# Fitting a nanobody to chromophore lyase CpcS/CpeS

The nanobody covers a patch of β-sheet, a neighboring helix and the loop leading into that helix on chromophore lyase CpcS/CpeS from Prochlorothrix hollandica.

Target sequence: MTIVQFMAHSSGKWVSHRTRYPLLAAESRTQSEKITLFQEHLPPTSALVVELCNKGNVDPQSALGGLLTRWDKATGRSAGSSLYVPLEPGTTLDPASIPSTLEQSQGDPFLWRVSGQGVNLGRYKQQNEGWVWITAQAGICTEERIWFPGENLRLRSSLSHHGDQTYGHVSFYSEILMGAAGTKP

Starting nanobody: QVQLQESGGGLVQAGGSLRLSCAASGRTFSISEAAWFRQTPGKEREFVAAIHIKFDLKLYADSVKGRLTISRGNAKNTVSLQMNVLKPDDTAVYYCAARKYGSPPQFDYWGQGTQVTVSS

This is the structural model for those sequences.
């Protein structure tokens, strides 16, 4: 499965159940919540993708499209959105623009992550039957692992580091694609 | 198909504020992305901000981040640009643009533009 095929397969409405485990001391044990995710695969010609590349001084032809995500609370109100824009393997960036927190994934292709907090650089790789995405923000490096045990089931995990220390929590997501074709009687 | 009309331009003192609005009419169901561009005489058109309508995801040029805010407007089928702490360098004709789902790579629809003039 290519990264483009992965983004296309991610498109749709997902019911996501997050379980969060504290990694350090004194917090409550586990916390669980249910959220709704909407995801859409953008073509590489999307204005958001092209302008993001221009902003990053990257040839827009190096972008492989994008994956938009919107999170809705249980009440149906939007809680935020993001855009991931993976770049073609072998695309280079100005070394001065690469956070040191991404050095351990050296050689892996880059991606951009856009959110309400701005634009952040990351890297991605295929690992086993899934994907690993690593993004850096404000000295924190967040690793997300994503795979599909079945066509309509997605699992994700998320772990953050600050320097050599794990930071905060590990999160696990069990996500079911809603209204998938062929599921209706 | 779709027609775009900008409004809200005018003359303002440096440090002041303006709110631009872009109203879409016609087959507006198909619009996926909207943007603002600006142009000064003798220069190429400059990207200002973009929004994905359905996802409310926003992207800004570095020169305007923190001062200008793109959003879906109060009225249906509108997009706005709130412009705060305006500088003389923000003087330009501001254009609204829109792109429909599944269209070719460029913006399909453009407004006629609205002049913004920021005096010192």
């Amino acid at each position: 499965m290519t990264i483009v095929q992965f983004m296309a397969h991610s498109s749709g409405k997902w019911v996501s159940h997050r379980t969060r485990y504290p990694l350090l001391a004194a917090e409550s044990r586990t916390q669980s919540e249910k959220i709704t995710l909407f995801q859409e695969h953008l073509p590489p010609t999307s204005a958001l993708v092209v302008e993001l590349c221009n902003k990053g001084n990257v040839d827009p032809q190096s972008a492989l499209g994008g994956l938009l995500t919107r999170w809705d609370k249980a009440t149906g109100r939007s809680a935020g959105s993001s855009l991931y824009v993976p770049l073609e393997p072998g695309t280079t960036l100005d070394p001065a623009s690469i956070p040191s927190t991404l050095e351990q994934s050296q050689g892996d292709p880059f991606l951009w992550r856009v959110s309400g907090q701005g634009v952040n650089l990351g890297r991605y790789k295929q690992q086993n039957e899934g994907w690993v995405w690593i993004t850096a923000q404000a000295g924190i490096c967040t690793e997300e692992r994503i795979w599909f045990p079945g066509e309509n089931l997605r699992l994700r995990s998320s772990l953050s580091h600050h320097g050599d220390q794990t930071y905060g929590h590990v999160s696990f997501y069990s996500e079911i694609l809603m209204g998938a074709a062929g599921t209706k009687p | 198909q779709v027609q775009l009309q900008e409004s809200g331009g005018g003359l303002v003192q440096a440090g002041g504020s303006l709110r631009l609005s872009c109203a879409a009419s016609g087959r507006t169901f198909s619009i996926s992305e909207a943007a603002w561009f600006r142009q000064t005489p003798g220069k190429e058109r400059e990207f200002v901000a973009a929004i994905h309508i359905k996802f409310d995801l926003k992207l800004y040029a570095d020169s305007v981040k923190g001062r200008l805010t793109i959003s879906r407007g109060n009225a249906k089928n509108t997009v706005s640009l709130q412009m705060n702490v305006l500088k003389p360098d923000d003087t330009a004709v501001y254009y609204c643009a829109a792109r429909k789902y599944g269209s070719p790579p460029q913006f399909d629809y453009w407004g006629q533009g609205t002049q913004v003039t920021v005096s010192s």

All structures and outcomes here are computed rather than measured, with each edit's effect inferred from how a predicted interface is rated. Numbering is sequential along each chain, not by an antibody scheme.

Initially, the binder's CDR2 lays Phe55 and Leu57 on the sheet. Its Glu33, in CDR1, hydrogen-bonds to target Ser46 and the backbone of Ala47 and Leu48, while CDR3 rests against target Thr45 and Ala47. Each trial edits the parent, meaning the best binder design so far.

## Trial 1

What does p.Arg99Tyr do in CDR3?

It is predicted to improve binding, and the variant becomes the parent. Arginine only grazes target Thr45 and Ser46. Tyrosine lies against both, reaches Ala47, and hydrogen-bonds to the side chain and backbone of Thr45. Closer engagement of this loop probably explains the gain.

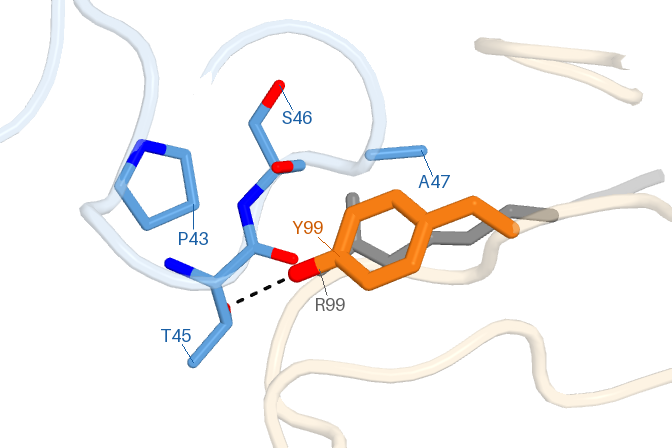
The p.Arg99Tyr edit, old side chain gray and new orange, with target Pro43, Thr45, Ser46 and Ala47 in blue. Only one of the repeated predictions is pictured each time, with dashes for its possible hydrogen bonds; a bond that most other predictions lack is treated as absent in the text.

## Trial 2

How does p.Leu57Ser fare in CDR2?

The variant is expected to be a much weaker binder and is dropped. Leucine nestles among target Leu48, Leu68, Ser81, Ser82, Leu83 and Val114. With serine, no reliable binding arrangement emerges, plausibly because a small polar group cannot fill this largely hydrophobic patch.

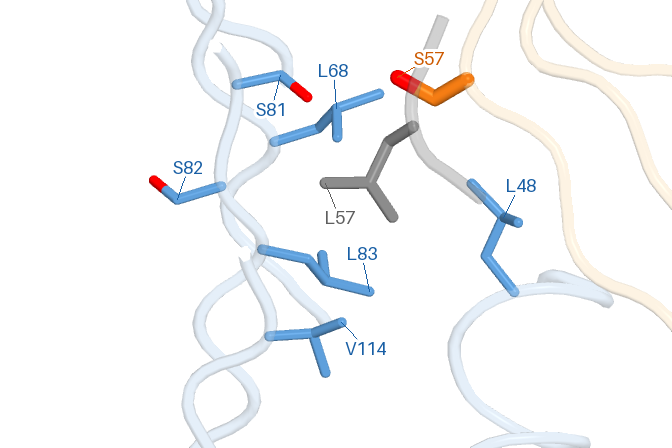
The p.Leu57Ser edit with target Leu48, Leu68, Leu83 and Val114.

## Trial 3

What follows from combining p.Ala34Met, p.Phe55Tyr and p.Phe107Tyr?

Predicted binding is essentially unchanged, so the parent stays. In CDR2, Tyr55 keeps the ring's contacts and adds hydrogen bonds to the backbone of target Gln39 and Glu40. Binder residue 107 still touches target Ala47, and residue 34 in CDR1 makes no lasting contact either way. Extra hydrogen bonds need not bring a gain.

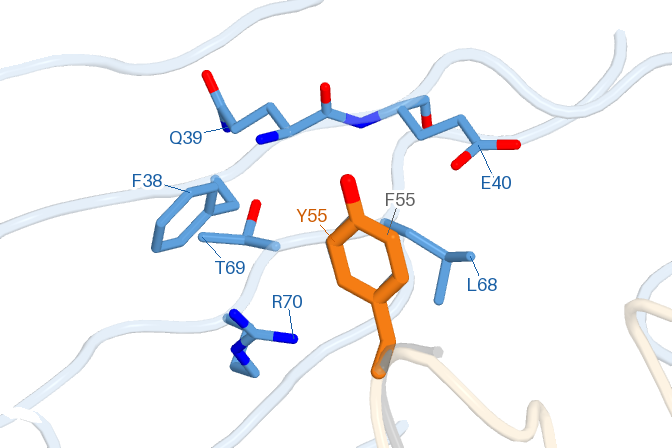
The p.Phe55Tyr edit with target Phe38, Gln39, Glu40 and Arg70.

## Trial 4

What is the effect of p.Tyr99Asp?

It is predicted to impair binding severely, and tyrosine stays. Aspartate gives up the hold on target Thr45, Ser46 and Ala47, perhaps because it is too short. Binder Glu33 also loses its bond to the target's Leu48 backbone. A new backbone bond from binder Asp56 to target Ser81 apparently cannot compensate.

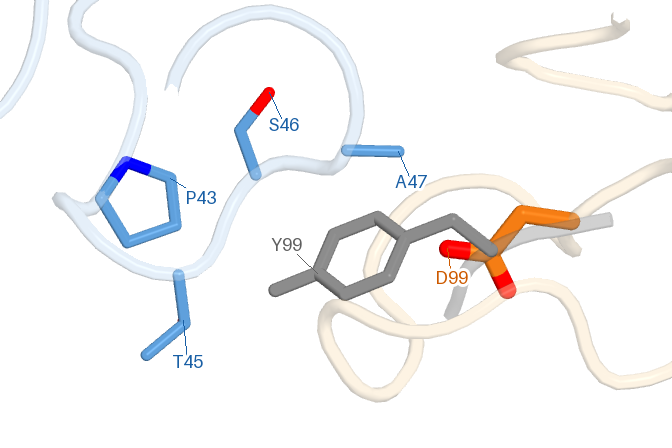
The p.Tyr99Asp edit beside target Thr45, Ser46 and Ala47.

## Trial 5

How do p.Ala34Met, p.Phe55Tyr and p.Pro105Val fare together?

This design is expected to be a stronger binder, and all three edits carry forward. Binder Met34 has no stable target contact, and Tyr55 keeps phenylalanine's contacts. In CDR3, Val105 loses proline's touch on target Thr45, while binder Gln106 gains one on target Val50. Removing proline may let the loop resettle, but no edit is isolated.

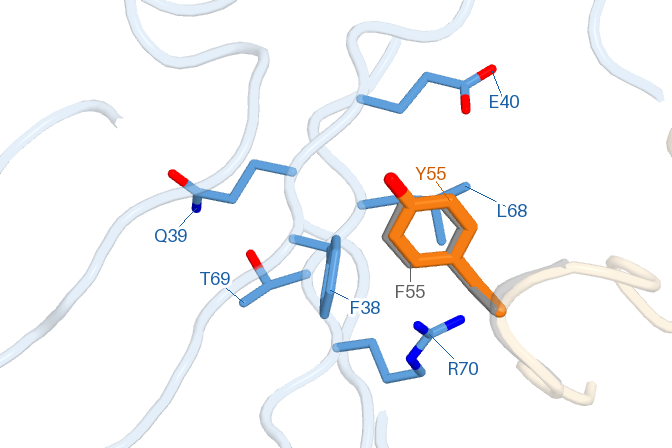
The p.Phe55Tyr edit with target Phe38, Leu68, Thr69 and Arg70.

## Trial 6

What happens with p.Tyr55Asp, p.Tyr99His and p.Tyr101Trp?

They are predicted to impair binding greatly and are discarded. The parent's tyrosines respectively cover the target's sheet, its Thr45 loop and its Pro43. The variant cannot be placed with confidence, so the loss cannot be apportioned among them.

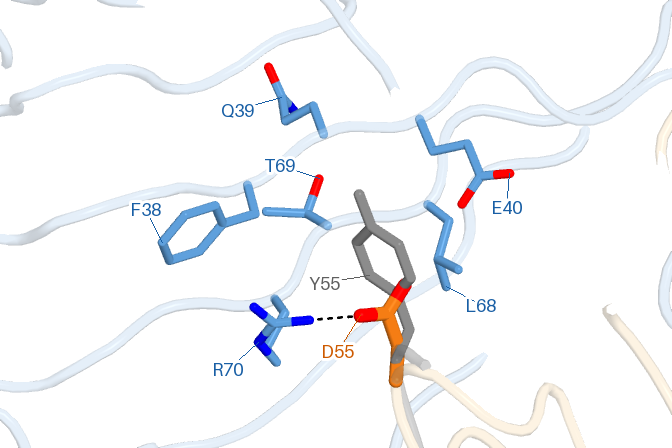
The p.Tyr55Asp edit near target Phe38, Glu40 and Arg70.

## Trial 7

Where do p.Glu33Arg, p.Tyr55Trp and p.Tyr101Arg lead?

A much weaker binder is expected, and the parent stands. No dependable complex emerges. Binder Glu33 normally meets the start of the target helix, where exposed backbone NH groups suit a carboxylate. Arginine is probably a poor substitute, though the other edits may contribute.

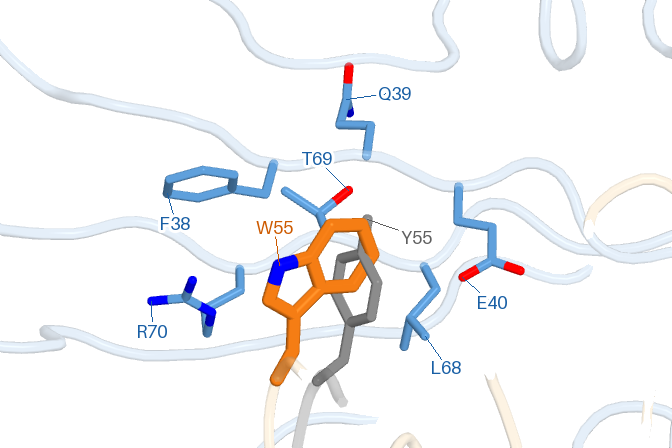
The p.Tyr55Trp edit beside target Phe38, Leu68 and Arg70.

## Trial 8

What comes of p.Tyr55Val, p.Lys58Arg and p.Tyr101Gly?

The set is predicted to impair binding sharply and is not kept. Binder Val55 still touches target Phe38, Leu68 and Arg70, but loses Gln39, Glu40, Thr69 and the bond to Ser81. Binder Gly101 releases target Pro43, while residue 58 only skims target Val114, as before. Reduced surface coverage is a likely cause.

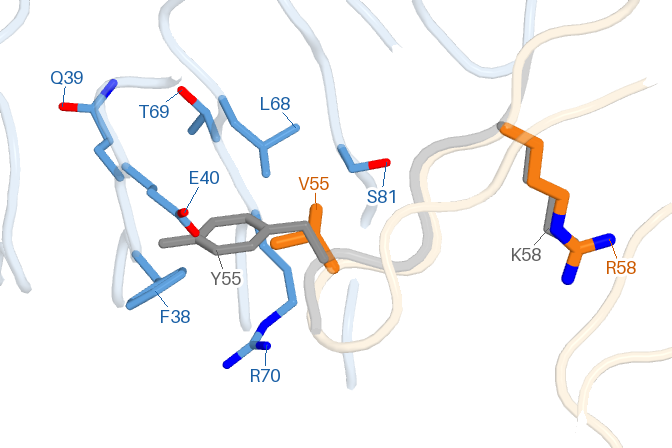
The p.Tyr55Val and p.Lys58Arg edits with target Phe38, Leu68, Arg70 and Ser81.

## Trial 9

How does the parent respond to p.His52Glu, p.Tyr55Ser and p.Tyr99Thr?

The result is expected to be a far weaker binder and is set aside. The nanobody sits differently: its residue 52 leaves target Leu48 and Leu68 to hydrogen-bond with Gln31 and His169. The backbone of its Ser55 bonds to target Arg29, and its Thr99 finds no regular partner. Losing these rings probably removes packing that holds the original orientation.

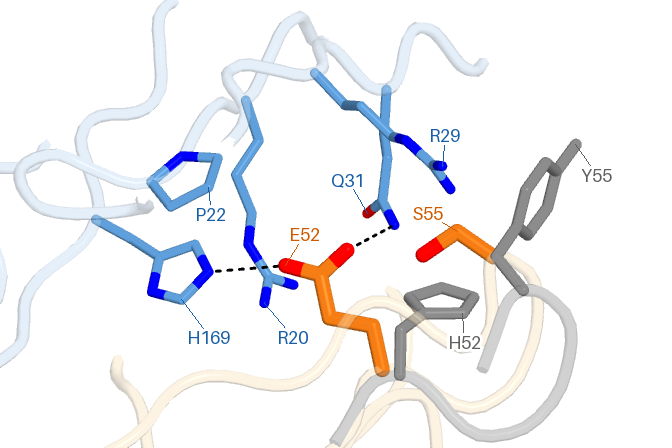
The p.Tyr55Ser and p.His52Glu edits, with the old binder laid onto the new pose, near target Arg29, Gln31 and His169.

## Trial 10

What do p.Leu57Phe, p.Tyr99Arg and p.Gln106Pro do together?

Binding is predicted to stay about level, and the parent remains. Binder Phe57 keeps leucine's contacts and adds target Leu48. Binder Arg99 now hydrogen-bonds to target Thr45, unlike in the starting design. Binder Pro106 retains target Ala47 and Val50 but forfeits glutamine's bond to Glu51, and binder Tyr55 loses target Thr69 and Ser81. Gains and losses may cancel.

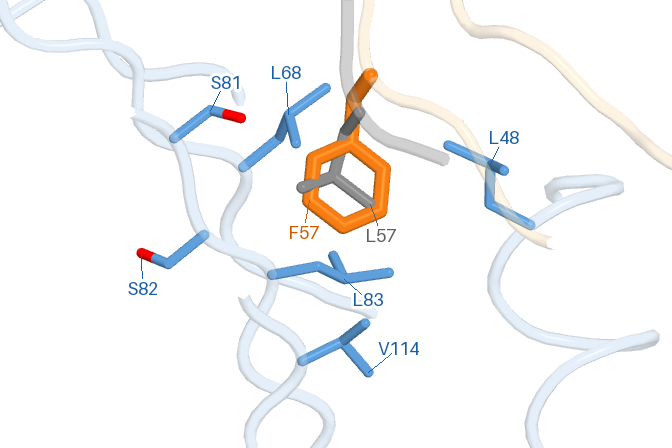
The p.Leu57Phe edit among target Leu48, Leu68, Leu83 and Val114.

## Trial 11

What results from p.Tyr55His, p.Tyr101Arg and p.Ser103Pro?

This variant is expected to be a weaker binder and is dropped. Its His55 contacts only target Leu68 and Arg70, hydrogen-bonding to the latter. Its Pro103, lacking a backbone NH, loses serine's backbone bond to target Thr45. Binder Arg101 trades target Pro43 for a salt bridge to Glu40, seemingly too little to offset these losses.

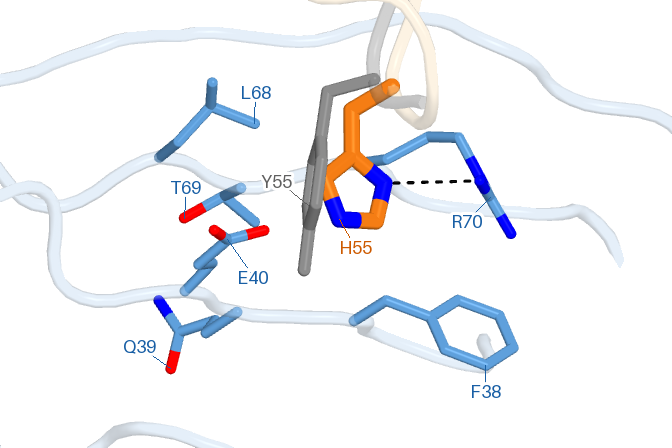
The p.Tyr55His edit with target Glu40, Leu68 and Arg70.

## Trial 12

How do p.Glu33Arg, p.Tyr55Met and p.Ser103Asn affect the design?

They are predicted to impair binding heavily, so none is kept. The parent uses these positions to grip the target's helix start, sheet and Thr45, respectively. Without a trustworthy placement for the variant, the contacts cannot show which edit matters most.

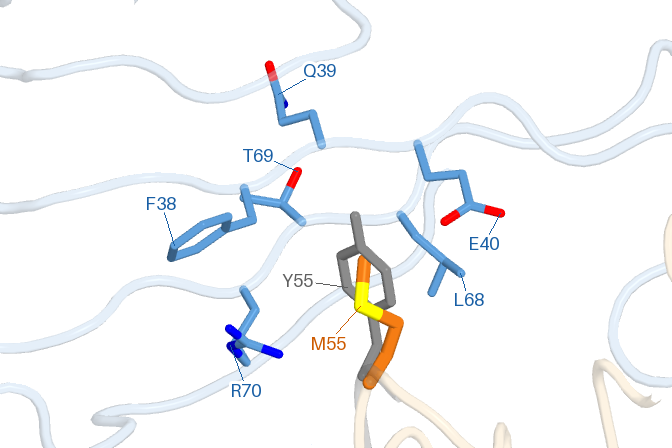
The p.Tyr55Met edit, with the variant laid onto the earlier design's pose, beside target Phe38, Leu68 and Arg70.

## Trial 13

What about p.Leu57Met, p.Tyr101Trp and p.Ser103Leu?

The prediction is a much weaker binder, leaving the parent in place. Binder Met57 adds target Leu48, and binder Trp101 adds target Glu40. However, the backbone bonds from binder residues 103 and 55 to target Thr45 and Ser81 disappear. Added bulk may disturb the fit, though the contacts do not clearly explain so large a drop.

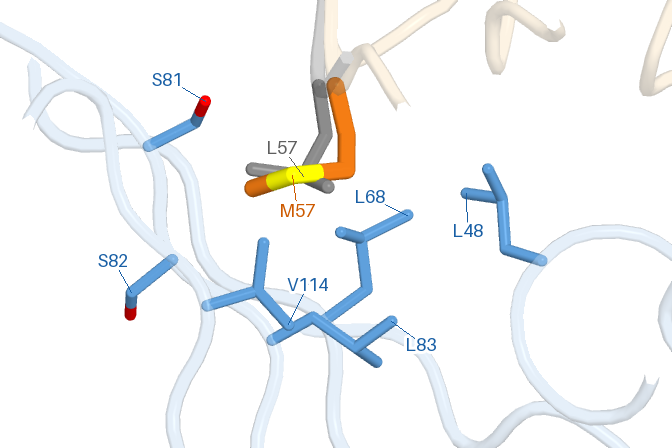
The p.Leu57Met edit with target Leu48, Ser81, Leu83 and Val114.

## Trial 14

What follows from p.His52Pro, p.Leu57Ile and p.Tyr99Pro?

Together they are predicted to impair binding drastically and are rejected. No convincing complex forms. In the parent, His52 and Leu57 share target Leu68, and Tyr99 holds the target's Thr45 loop. Prolines might distort the binder's backbone, and isoleucine branches differently from leucine, but these effects cannot be separated.

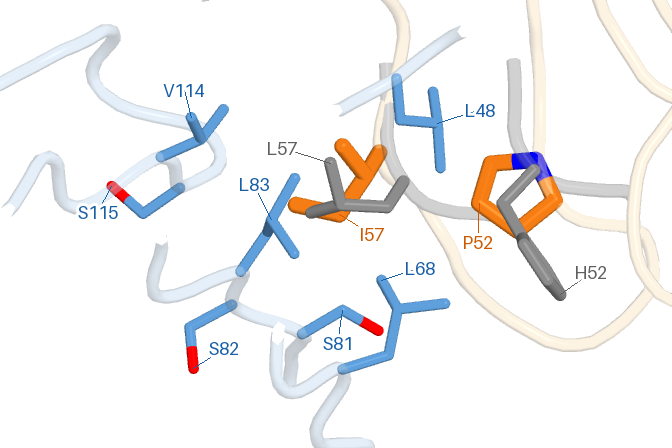
The p.Leu57Ile and p.His52Pro edits near target Leu48, Leu68, Leu83 and Val114.

## Trial 15

How does CDR3 fare with p.Tyr99Arg, p.Gln106Pro and p.Phe107Tyr?

The combination is predicted to improve binding and becomes the parent. Binder Arg99 hydrogen-bonds to target Thr45, and binder Pro106 rests on target Ala47 and Val50. Binder Tyr107 takes over the hydrogen bond to target Glu51 from glutamine, while binder Tyr101 leaves target Pro43. Preserving a partner for Glu51 may explain the contrast with trial 10, although that variant also differs at binder position 57.

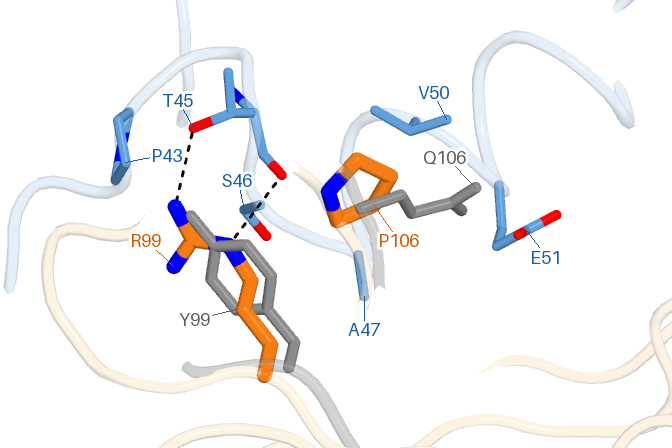
The p.Tyr99Arg and p.Gln106Pro edits with target Thr45, Ala47, Val50 and Glu51.

## Trial 16

What is the effect of p.Tyr55Glu, p.Tyr101Glu and p.Ser103Pro?

A far weaker binder is expected, and the edits are dropped. The variant has no reliable placement. It removes the ring at 55, alters the backbone that bonds to target Thr45, and puts acids at positions facing target Glu40, so lost contacts and charge repulsion are both plausible.

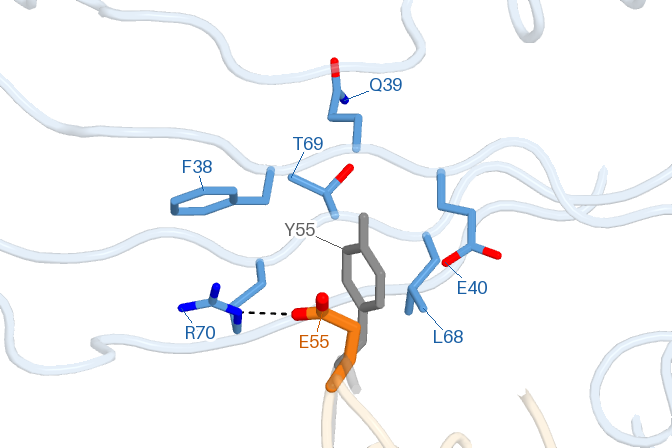
The p.Tyr55Glu edit beside target Phe38, Glu40 and Arg70.

## Trial 17

Where do p.Lys54Ser, p.Lys58Thr and p.Tyr101Arg leave the design?

It is expected to bind about as well as the parent, which stays. Binder residue 54 bonds to target Arg70 through its backbone, and residue 58 hardly meets the target, which may explain their tolerance. Target Glu40 gains a salt bridge to binder Arg101 but loses its backbone bond to binder Tyr55.

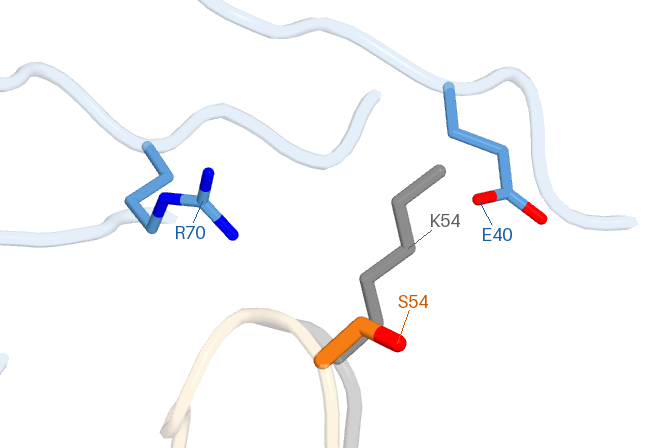
The p.Lys54Ser edit with target Glu40 and Arg70.

## Trial 18

What does p.Leu59Met do in CDR2?

It is predicted to make little difference to binding, and leucine stays. Both side chains lie against target Glu51 and Leu52 on the helix, and methionine also reaches Leu48. Either hydrophobic residue appears adequate.

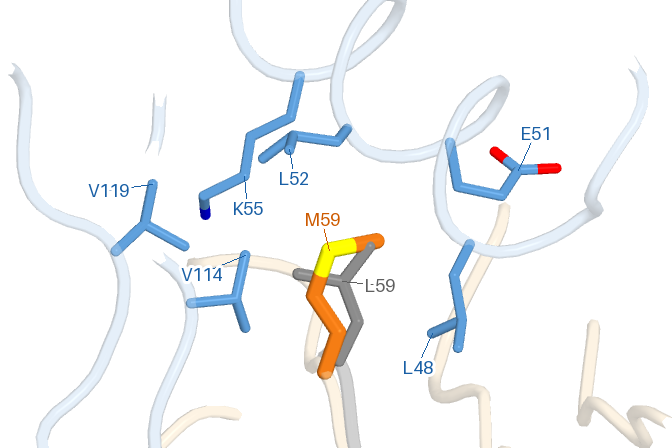
The p.Leu59Met edit beside target Leu48, Glu51 and Leu52.

## The resulting design

The best design comes from trial 15 and is expected to be a much stronger binder than the start. It carries p.Ala34Met, p.Phe55Tyr, p.Pro105Val, p.Gln106Pro and p.Phe107Tyr, with position 99 back at arginine.

Final nanobody: QVQLQESGGGLVQAGGSLRLSCAASGRTFSISEMAWFRQTPGKEREFVAAIHIKYDLKLYADSVKGRLTISRGNAKNTVSLQMNVLKPDDTAVYYCAARKYGSPVPYDYWGQGTQVTVSS

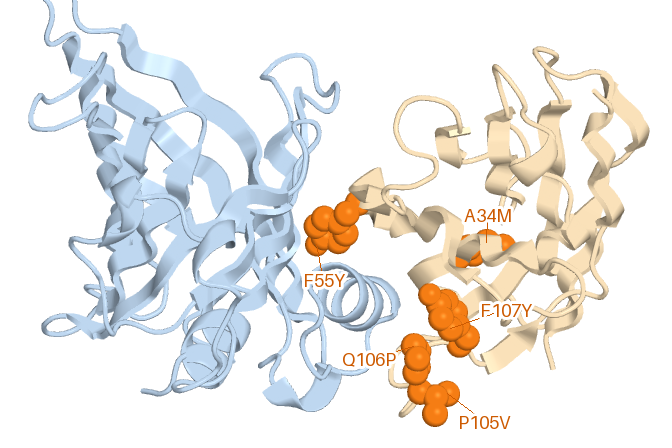
The whole final complex, target pale blue and binder pale orange, with side chains that differ from the start as orange spheres.

## What this target wants from a binder

On the sheet, the predictions favor tyrosine or phenylalanine at binder position 55 and a sizable hydrophobic residue at 57, such as leucine. Along the helix, they favor keeping the binder's Glu33 and His52, though these are changed only alongside other edits, and they accept leucine or methionine at 59.

In CDR3, they favor hydrogen bonds to target Thr45, from the backbone of binder Ser103 and from a long side chain at 99: tyrosine, or arginine in the edited loop. With Arg99, the binder's Pro106 and Tyr107 suit target Ala47, Val50 and Glu51.

The predictions disfavor serine at binder position 57 and aspartate at 99. Every combination with arginine at 33, a replacement for Ser103, or anything but phenylalanine or tyrosine at 55 also fares worse, although those edits are never tested alone.